Redesigning a nanobody against sigma-70 region 4

One leucine lay at the heart of the site, touched by all three CDR loops of the starting nanobody. It belonged to a helix of our target, region 4 of sigma-70 from Anaerotignum. The structures and binding outcomes described here all came from computation, and none was measured.

The target sequence was: MTLEELREAQKISRDIIKLLDEKDKAEAAGDLAEVERLYHDMRICNYKLRTIKAAIDRIPDLRIRTAAICRYLLDMSWRDVAQHLGQEETPDGIRAALERHIRKCGGMYDE

The starting nanobody was: QVQLVESGGGSVQAGGSLRLSCAASGSTYSIRSMGWFRQAPGKEREGVAALATWIELTYYADSVKGRFTVSLDNAKNTVYLQMNSLKPEDTALYYCAASTKYTYDFLNPKEYDYWGQGTQVTVSA

The two are predicted to dock like this:
């Protein structure tokens, strides 16, 4: 698993958020066929994420694993990631720790 | 508006299994997460397992990880909690909950707007 793969996963997560916004509009308009179509498109995007989700789940360090989920799958800012982890976390601190871990262990969790 | 109906609770001996079901109805397309929570007498309600439906992620409390599995059947709008290797400390009233908002804290009861009535799970030694 590489930082490039994580950033690509984040782009897909942003696409899901856009689809969700479109679904909210379709639902408000009462267009249930469009809602079902958008839900189907969201499932396709989530299928693309299956390999990276498995790789993230194999990260043994809970702090690093949680940060990866929040940043790259939930599309949280580094500030919000640090706040979620609590206590003495800083945005730059958690970002650096995660990136160091990924570079050190690149590809290790792809199996 | 979302309505939730739990079922599948009961009594079982330690080491046994139960499967809880939660059927959702109403504005089910607006649901962004669903979760299972539990409350034992004299304790605060705690998160057990949750599923972020929009991103298809599952979350588990440390005390149940490896033993419990949350899943969703979209065709039936039903979330399940498969509970294996049950222990007496799993005894509680189990609630299904749903949120229509984004949340980062999927096991926090305060993030959920819609709740079922609960189903009792009792695990005897």
């Amino acid at each position: 698993m590489t930082l490039e793969e994580l950033r690509e996963a984040q782009k897909i997560s942003r696409d899901i958020i856009k689809l969700l916004d479109e679904k909210d509009k379709a639902e408000a308009a009462g267009d249930l066929a469009e809602v079902e179509r958008l839900y189907h498109d969201m499932r396709i995007c989530n299928y693309k994420l299956r390999t990276i989700k498995a790789a993230i789940d194999r990260i043994p360090d809970l702090r690093i694993r949680t940060a990866a989920i929040c940043r790259y799958l939930l599309d949280m800012s580094w500030r919000d990631v640090a706040q979620h982890l609590g206590q003495e976390e800083t945005p730059d601190g958690i970002r650096a720790a995660l990136e160091r871990h990924i570079r050190k262990c690149g590809g290790m969790y792809d199996e | 508006q979302v309505q939730l109906v739990e079922s599948g609770g009961g009594s079982v001996q330690a080491g046994g299994s139960l499967r809880l079901s939660c059927a959702a109805s109403g504005s089910t397309y607006s649901i962004r997460s669903m979760g299972w929570f539990r409350q034992a007498p004299g304790k605060e309600r705690e998160g057990v397992a949750a599923l972020a439906t929009w991103i298809e992620l599952t979350y588990y409390a440390d005390s149940v990880k490896g033993r419990f599995t949350v899943s969703l059947d979209n065709a039936k709008n039903t979330v399940y909690l498969q509970m294996n290797s049950l222990k007496p400390e799993d005894t509680a009233l189990y609630y299904c909950a749903a949120s229509t908002k984004y949340t980062y804290d999927f096991l926090n009861p305060k993030e959920y707007d819609y709740w079922g009535q609960g189903t009792q799970v009792t695990v005897s030694a």

Residues were numbered sequentially along each chain, without an antibody numbering scheme. That central leucine was the target's Leu20, with nonpolar Ile16 and Ile17 on one side and charged Lys23 and Asp24 on the other. Each round made a substitution in the current lead, the best nanobody so far.

1. We began with tyrosine 59 to isoleucine in CDR2, where the ring only grazed the target's Ile69 and Leu74. Computed against the starting design, the substitution was positive for binding, and it became the current lead. The isoleucine made no steady contact, but the binder's Ile55 reached target Ile16, and its Asp62 packed on target Leu62 and formed a salt bridge with target Arg65. Removing the ring may have let the neighbouring residues settle closer.

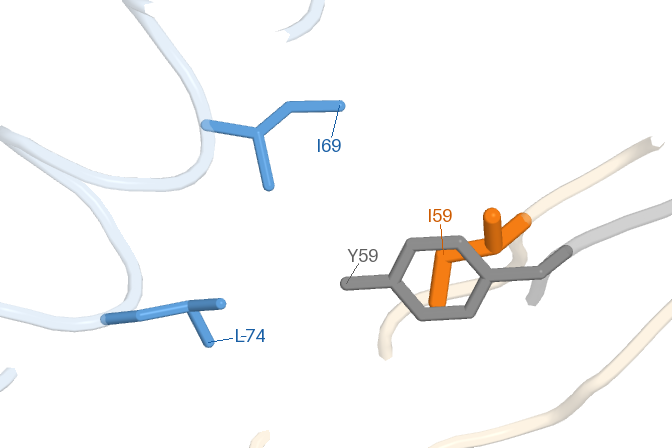
Tyrosine 59 to isoleucine near target Ile69 and Leu74, with the old side chain gray, the new one orange and target residues blue. The close-ups each come from a single predicted structure, whose polar contacts are dashed; the text counts only contacts that most of the models share.

2. Next came tyrosine 102 to phenylalanine in CDR3, where the tyrosine brushed target Ile17 and Leu20. Once it was made, the predicted interaction was preserved, and the current lead stayed. Phenylalanine packed on both residues, while binder Asp62 and Lys65 lost packing contacts. The hydroxyl apparently mattered little.

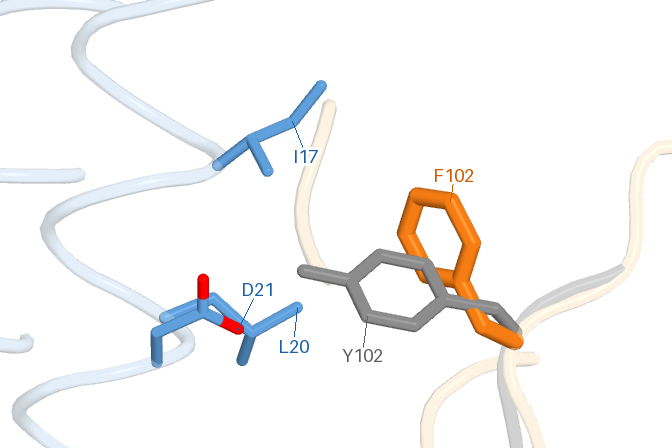
Tyrosine 102 to phenylalanine, with target Ile17, Leu20 and Asp21.

3. Isoleucine 55 to methionine changed a CDR2 residue that packed on target Ser13 and Ile16 and made a backbone hydrogen bond to Lys53. When it was introduced, predicted binding was essentially unchanged. Methionine kept those contacts and reached target Leu73, and binder Ile59 met target Ile69. Either nonpolar chain seemed adequate.

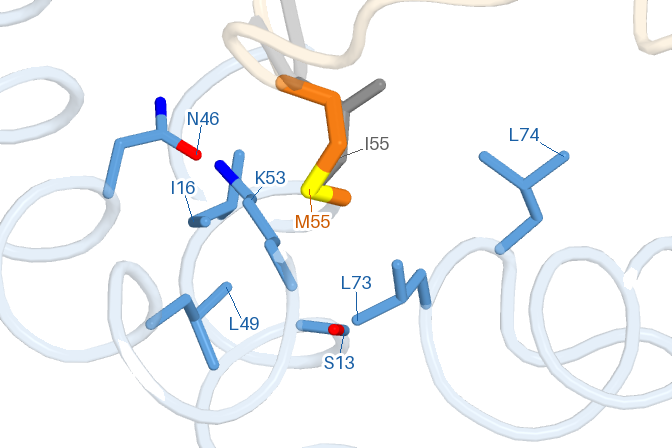
Isoleucine 55 to methionine, with target Ser13, Ile16, Lys53 and Leu73.

4. Phenylalanine 106 to tyrosine added a hydroxyl to a CDR3 ring resting on target Leu74. Computed against the current lead, it was flat for binding. Tyrosine rested on the same leucine, suggesting that the shared ring supplied the contact.

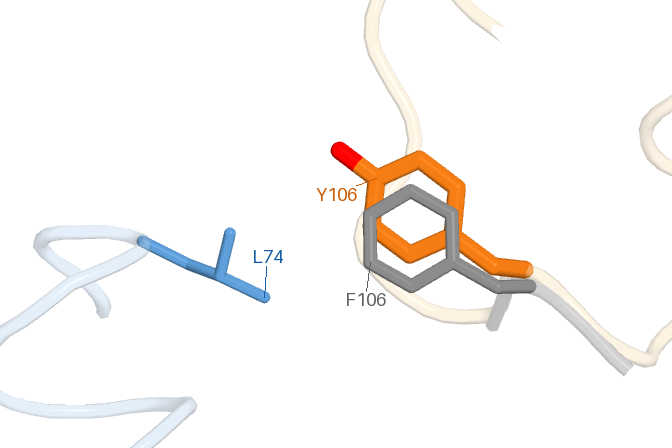
Phenylalanine 106 to tyrosine, with target Leu74.

5. Arginine 32 to tryptophan replaced a CDR1 residue that packed on target Leu20 and formed a salt bridge with Asp24. Once it was made, the predicted interaction was severely undermined, and the substitution was discarded. No reliable bound arrangement emerged, so we had no new contacts to read. Arginine can lay its hydrocarbon stem on a leucine while its charged tip meets an aspartate. Tryptophan lacks that charge and is bulkier, and either difference could have been responsible.

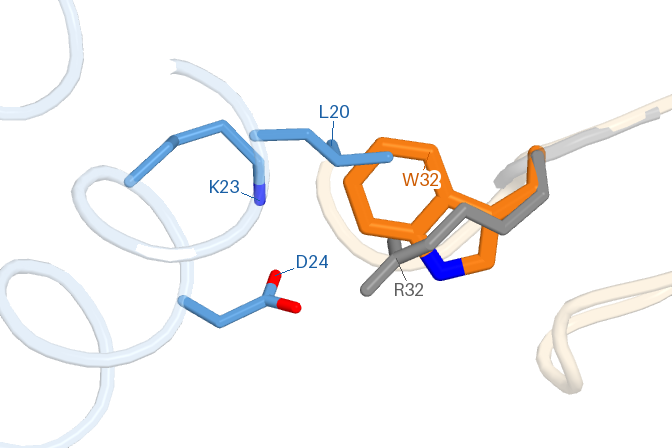
Arginine 32 to tryptophan, with the variant overlaid on the earlier design's pose beside target Leu20, Lys23 and Asp24.

6. We then came to tyrosine 29 to leucine in CDR1. The tyrosine packed on target Val35 and hydrogen-bonded to Glu36, while its backbone bonded to Lys23. With leucine introduced, modelled binding stayed about level. The Lys23 bond survived, and packing and a backbone bond to target Tyr39 replaced the other contacts, perhaps compensating for them.

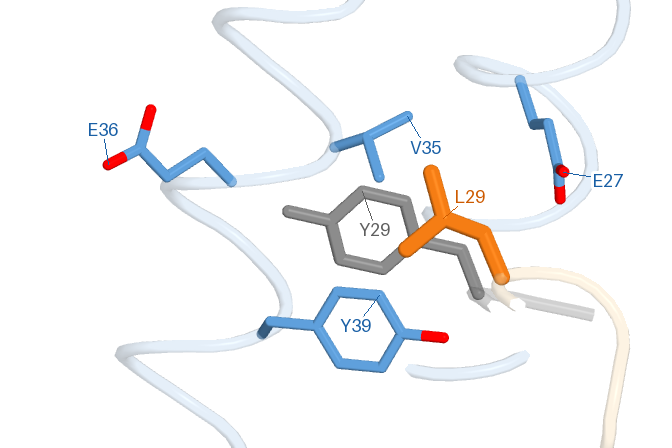
Tyrosine 29 to leucine, with target Glu27, Val35, Glu36 and Tyr39.

7. Tyrosine 104 to proline altered a CDR3 residue lying against target Met76. Computed against the current lead, it was positive for binding and was carried forward. Proline kept Met76 and added the target's His84. Elsewhere, binder Tyr29 gained packing on target Glu27, while binder Ser30 lost its bond to that glutamate and Trp54 left target Ile16. A smaller nonpolar residue probably fitted better against the methionine and histidine.

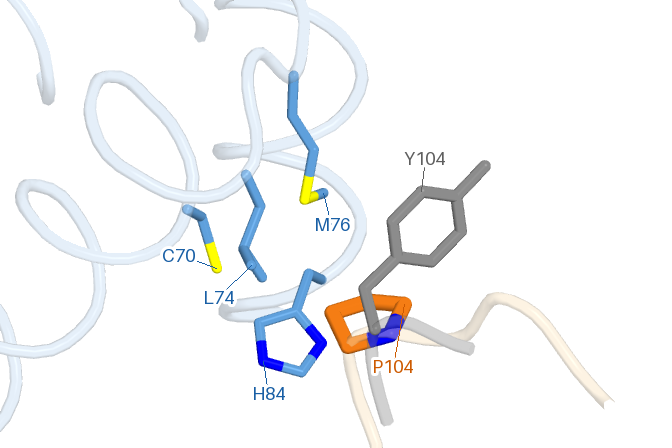
Tyrosine 104 to proline, with target Cys70, Leu74, Met76 and His84.

8. Tyrosine 29 to threonine returned to CDR1, where the ring now leaned on target Glu27. Once it was made, the predicted interaction held at the level of the current lead. Threonine hydrogen-bonded to that glutamate, and binder Ile55 picked up target Leu49. Trading packing for a polar contact seemed to be an even exchange.

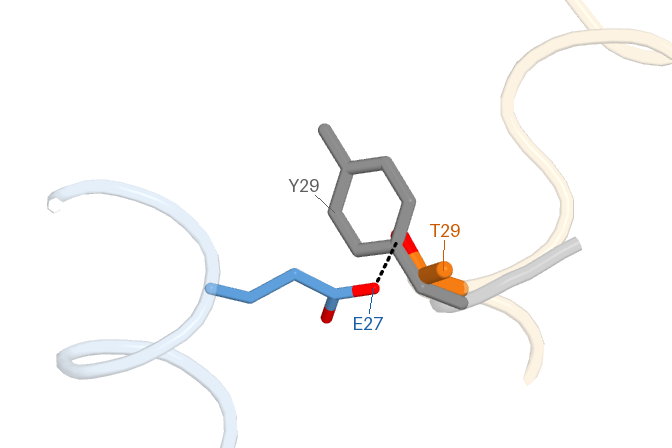
Tyrosine 29 to threonine, with target Glu27.

9. Proline 104 to isoleucine revisited the contact with target Met76 and His84. When it was introduced, predicted binding hardly moved, so proline stayed. Isoleucine held both partners and added target Leu74, while contacts shifted in the other loops. This suggested that modest nonpolar bulk mattered more here than proline's rigid backbone.

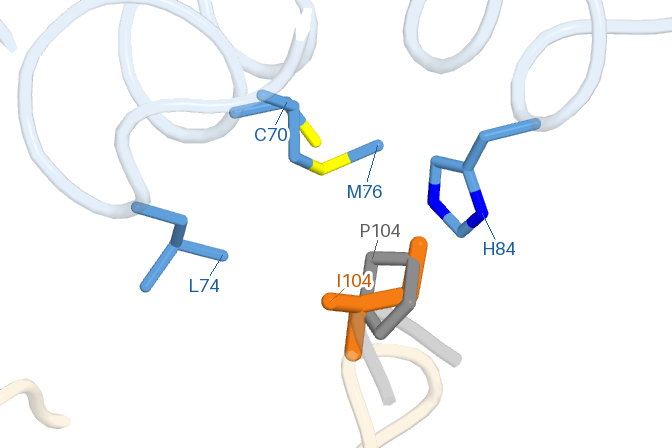
Proline 104 to isoleucine, with target Cys70, Leu74, Met76 and His84.

10. Tyrosine 102 to arginine replaced a ring that was by now just skimming target Leu20. Computed against the current lead, it was positive for binding, and we kept it. Arginine packed on Leu20 without forming a salt bridge. Binder Trp54 regained target Ile16, Tyr29 traded target Glu27 for a backbone bond to Tyr39, and binder Arg32 came near the like-charged target Lys23. A flexible chain may have suited this crowded spot better than either ring.

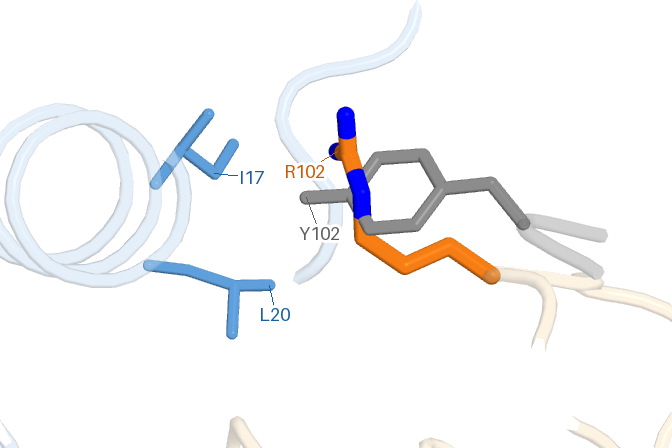
Tyrosine 102 to arginine, with target Ile17 and Leu20.

11. Aspartate 105 to leucine changed a CDR3 residue packed against target His84. Once it was made, the predicted interaction was undermined, and aspartate was retained. Leucine found no lasting partner, and binder Tyr29 lost its hold on target Lys23, Val35 and Glu36. New packing on target Ile17, Leu49 and Met76 did not compensate. The small, polar aspartate may have suited the histidine and helped position the whole nanobody.

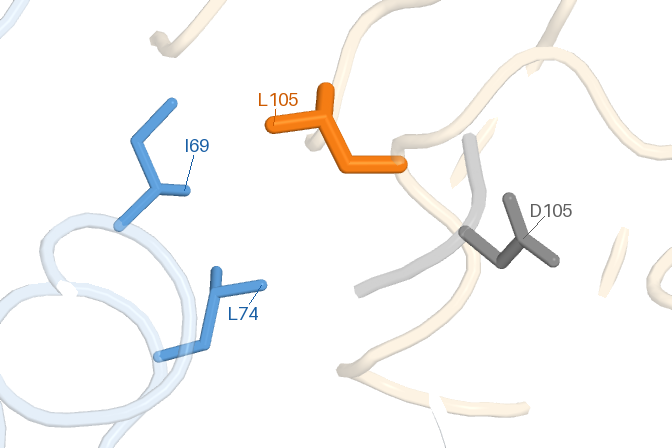
Aspartate 105 to leucine, with the old binder overlaid on the new pose near target Ile69 and Leu74.

12. Arginine 102 to methionine removed the charge from a chain lying on target Leu20. When it was introduced, predicted binding was essentially unchanged, and arginine stayed. Methionine also packed on Leu20, although binder Trp54 slipped off target Ile16 and Ile17. We inferred that a long, flexible shape counted for more than charge.

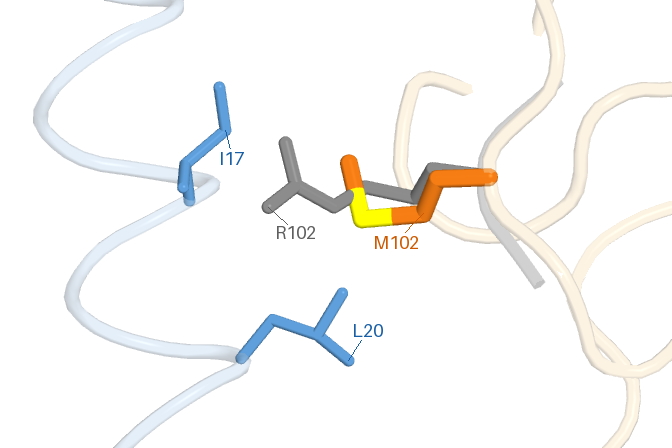
Arginine 102 to methionine, with target Ile17 and Leu20.

13. Tryptophan 54 to tyrosine shrank a CDR2 ring that spanned target Ile16, Ile17, Leu20 and Leu74, with a backbone bond to Asn46. Computed against the current lead, it was flat for binding. Tyrosine retained only Leu20 and the backbone bond. Those may have been the important parts, though the contacts did not explain why losing the rest cost so little.

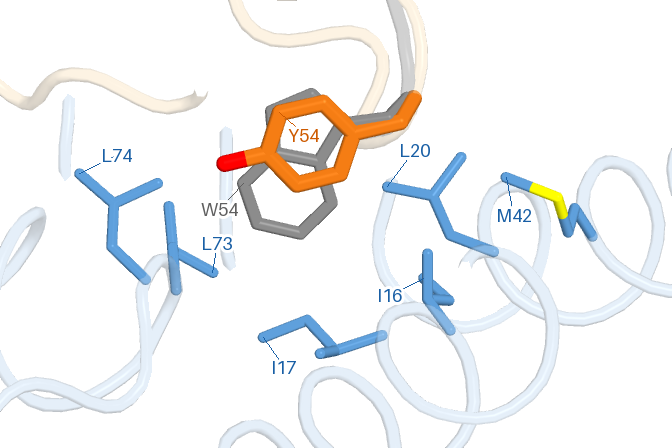
Tryptophan 54 to tyrosine, with target Ile16, Ile17, Leu20 and Leu74.

14. Tyrosine 29 to alanine removed a ring that now touched target Val35, Glu36 and Tyr39, from a residue whose backbone bonded to Lys23 and Tyr39. Once it was made, the modelled interaction was preserved. Only the backbone bond to Lys23 remained, so the ring's contacts apparently contributed little.

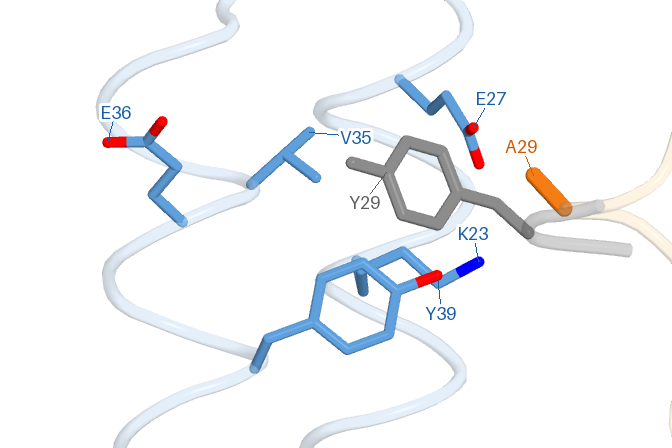
Tyrosine 29 to alanine, with target Lys23, Val35, Glu36 and Tyr39.

15. Tyrosine 29 to isoleucine put a branched chain in place of that same ring and its contacts with target Val35, Glu36 and Tyr39. When it was introduced, predicted binding remained comparable. Isoleucine packed on target Glu27 and Tyr39 and made neither backbone bond, so even the link to Lys23 looked dispensable.

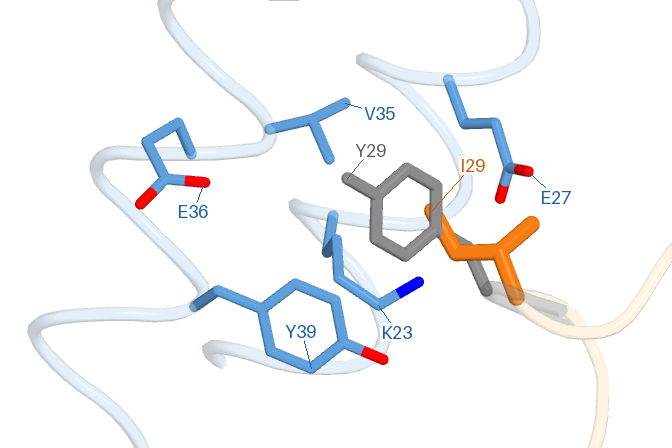
Tyrosine 29 to isoleucine, with target Lys23, Glu27, Val35, Glu36 and Tyr39.

16. Serine 30 to threonine added a methyl group to a CDR1 residue in glancing contact with target Lys23 and Glu27. Computed against the current lead, it made no real difference to binding. Threonine had no stable contact. Binder Tyr29 lost its backbone bonds, while binder Glu56 gained a salt bridge with target Arg43, and these shifts may have cancelled.

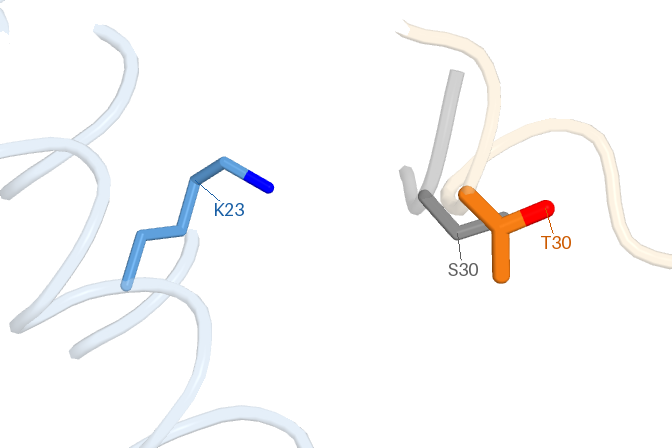
Serine 30 to threonine, with target Lys23.

17. Arginine 102 to lysine exchanged the basic residue resting on target Leu20 for another. Once it was made, the predicted interaction was preserved, and the current lead stood. Lysine packed on the same leucine, consistent with a hydrocarbon stem doing the work.

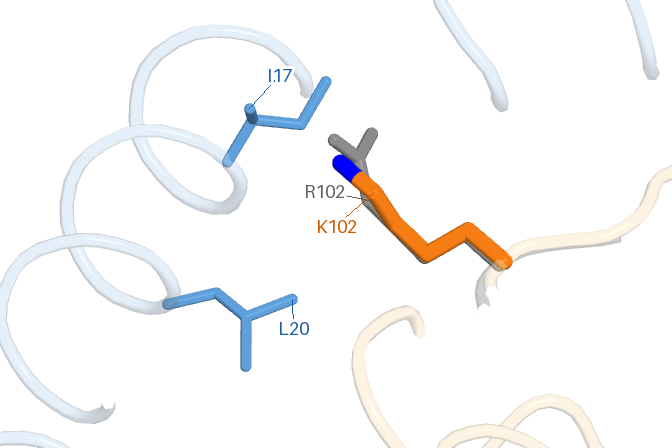
Arginine 102 to lysine, with target Ile17 and Leu20.

18. Tyrosine 29 to lysine placed a positive charge where the ring met target Val35, Glu36 and Tyr39. When it was introduced, predicted binding was much as before, and tyrosine stayed. Lysine kept the backbone bond to target Lys23 and packed on Glu27, but formed no salt bridge. This position seemed largely indifferent to its side chain.

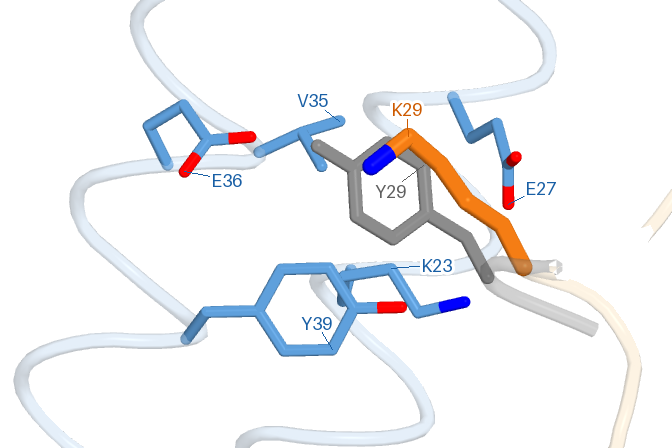
Tyrosine 29 to lysine, with target Lys23, Glu27, Val35, Glu36 and Tyr39.

The best design overall came from round 10 and carried tyrosine 59 to isoleucine, tyrosine 104 to proline and tyrosine 102 to arginine. It was predicted to bind far better than the start, with a confidently modelled interface.

Its sequence was: QVQLVESGGGSVQAGGSLRLSCAASGSTYSIRSMGWFRQAPGKEREGVAALATWIELTIYADSVKGRFTVSLDNAKNTVYLQMNSLKPEDTALYYCAASTKRTPDFLNPKEYDYWGQGTQVTVSA

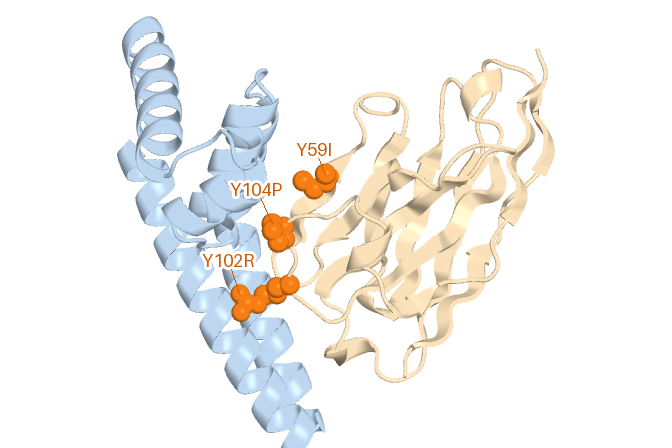
The final complex, with the target pale blue, the binder pale orange and the side chains that differ from the start as orange spheres.

So what did this target want? The predictions favored covering its Leu20 from several sides: with binder Arg32, which also paired with target Asp24, with an aromatic ring at 54, and with a long, flexible chain at 102, charged or not. Binder positions 55 and 56 made backbone bonds to target Lys53, and 55 accepted isoleucine or methionine. Against the target's Leu74, Met76 and His84, the models favored proline or isoleucine at binder position 104 and aspartate at 105, and accepted phenylalanine or tyrosine at 106.

The predictions argued most strongly against tryptophan in place of the binder's Arg32, and also against leucine at 105. Tyrosine at 59, 102 and 104 did less well than the side chains that replaced it. Position 29 tolerated everything tried, a reminder that a residue could touch a great deal and still add little to predicted binding.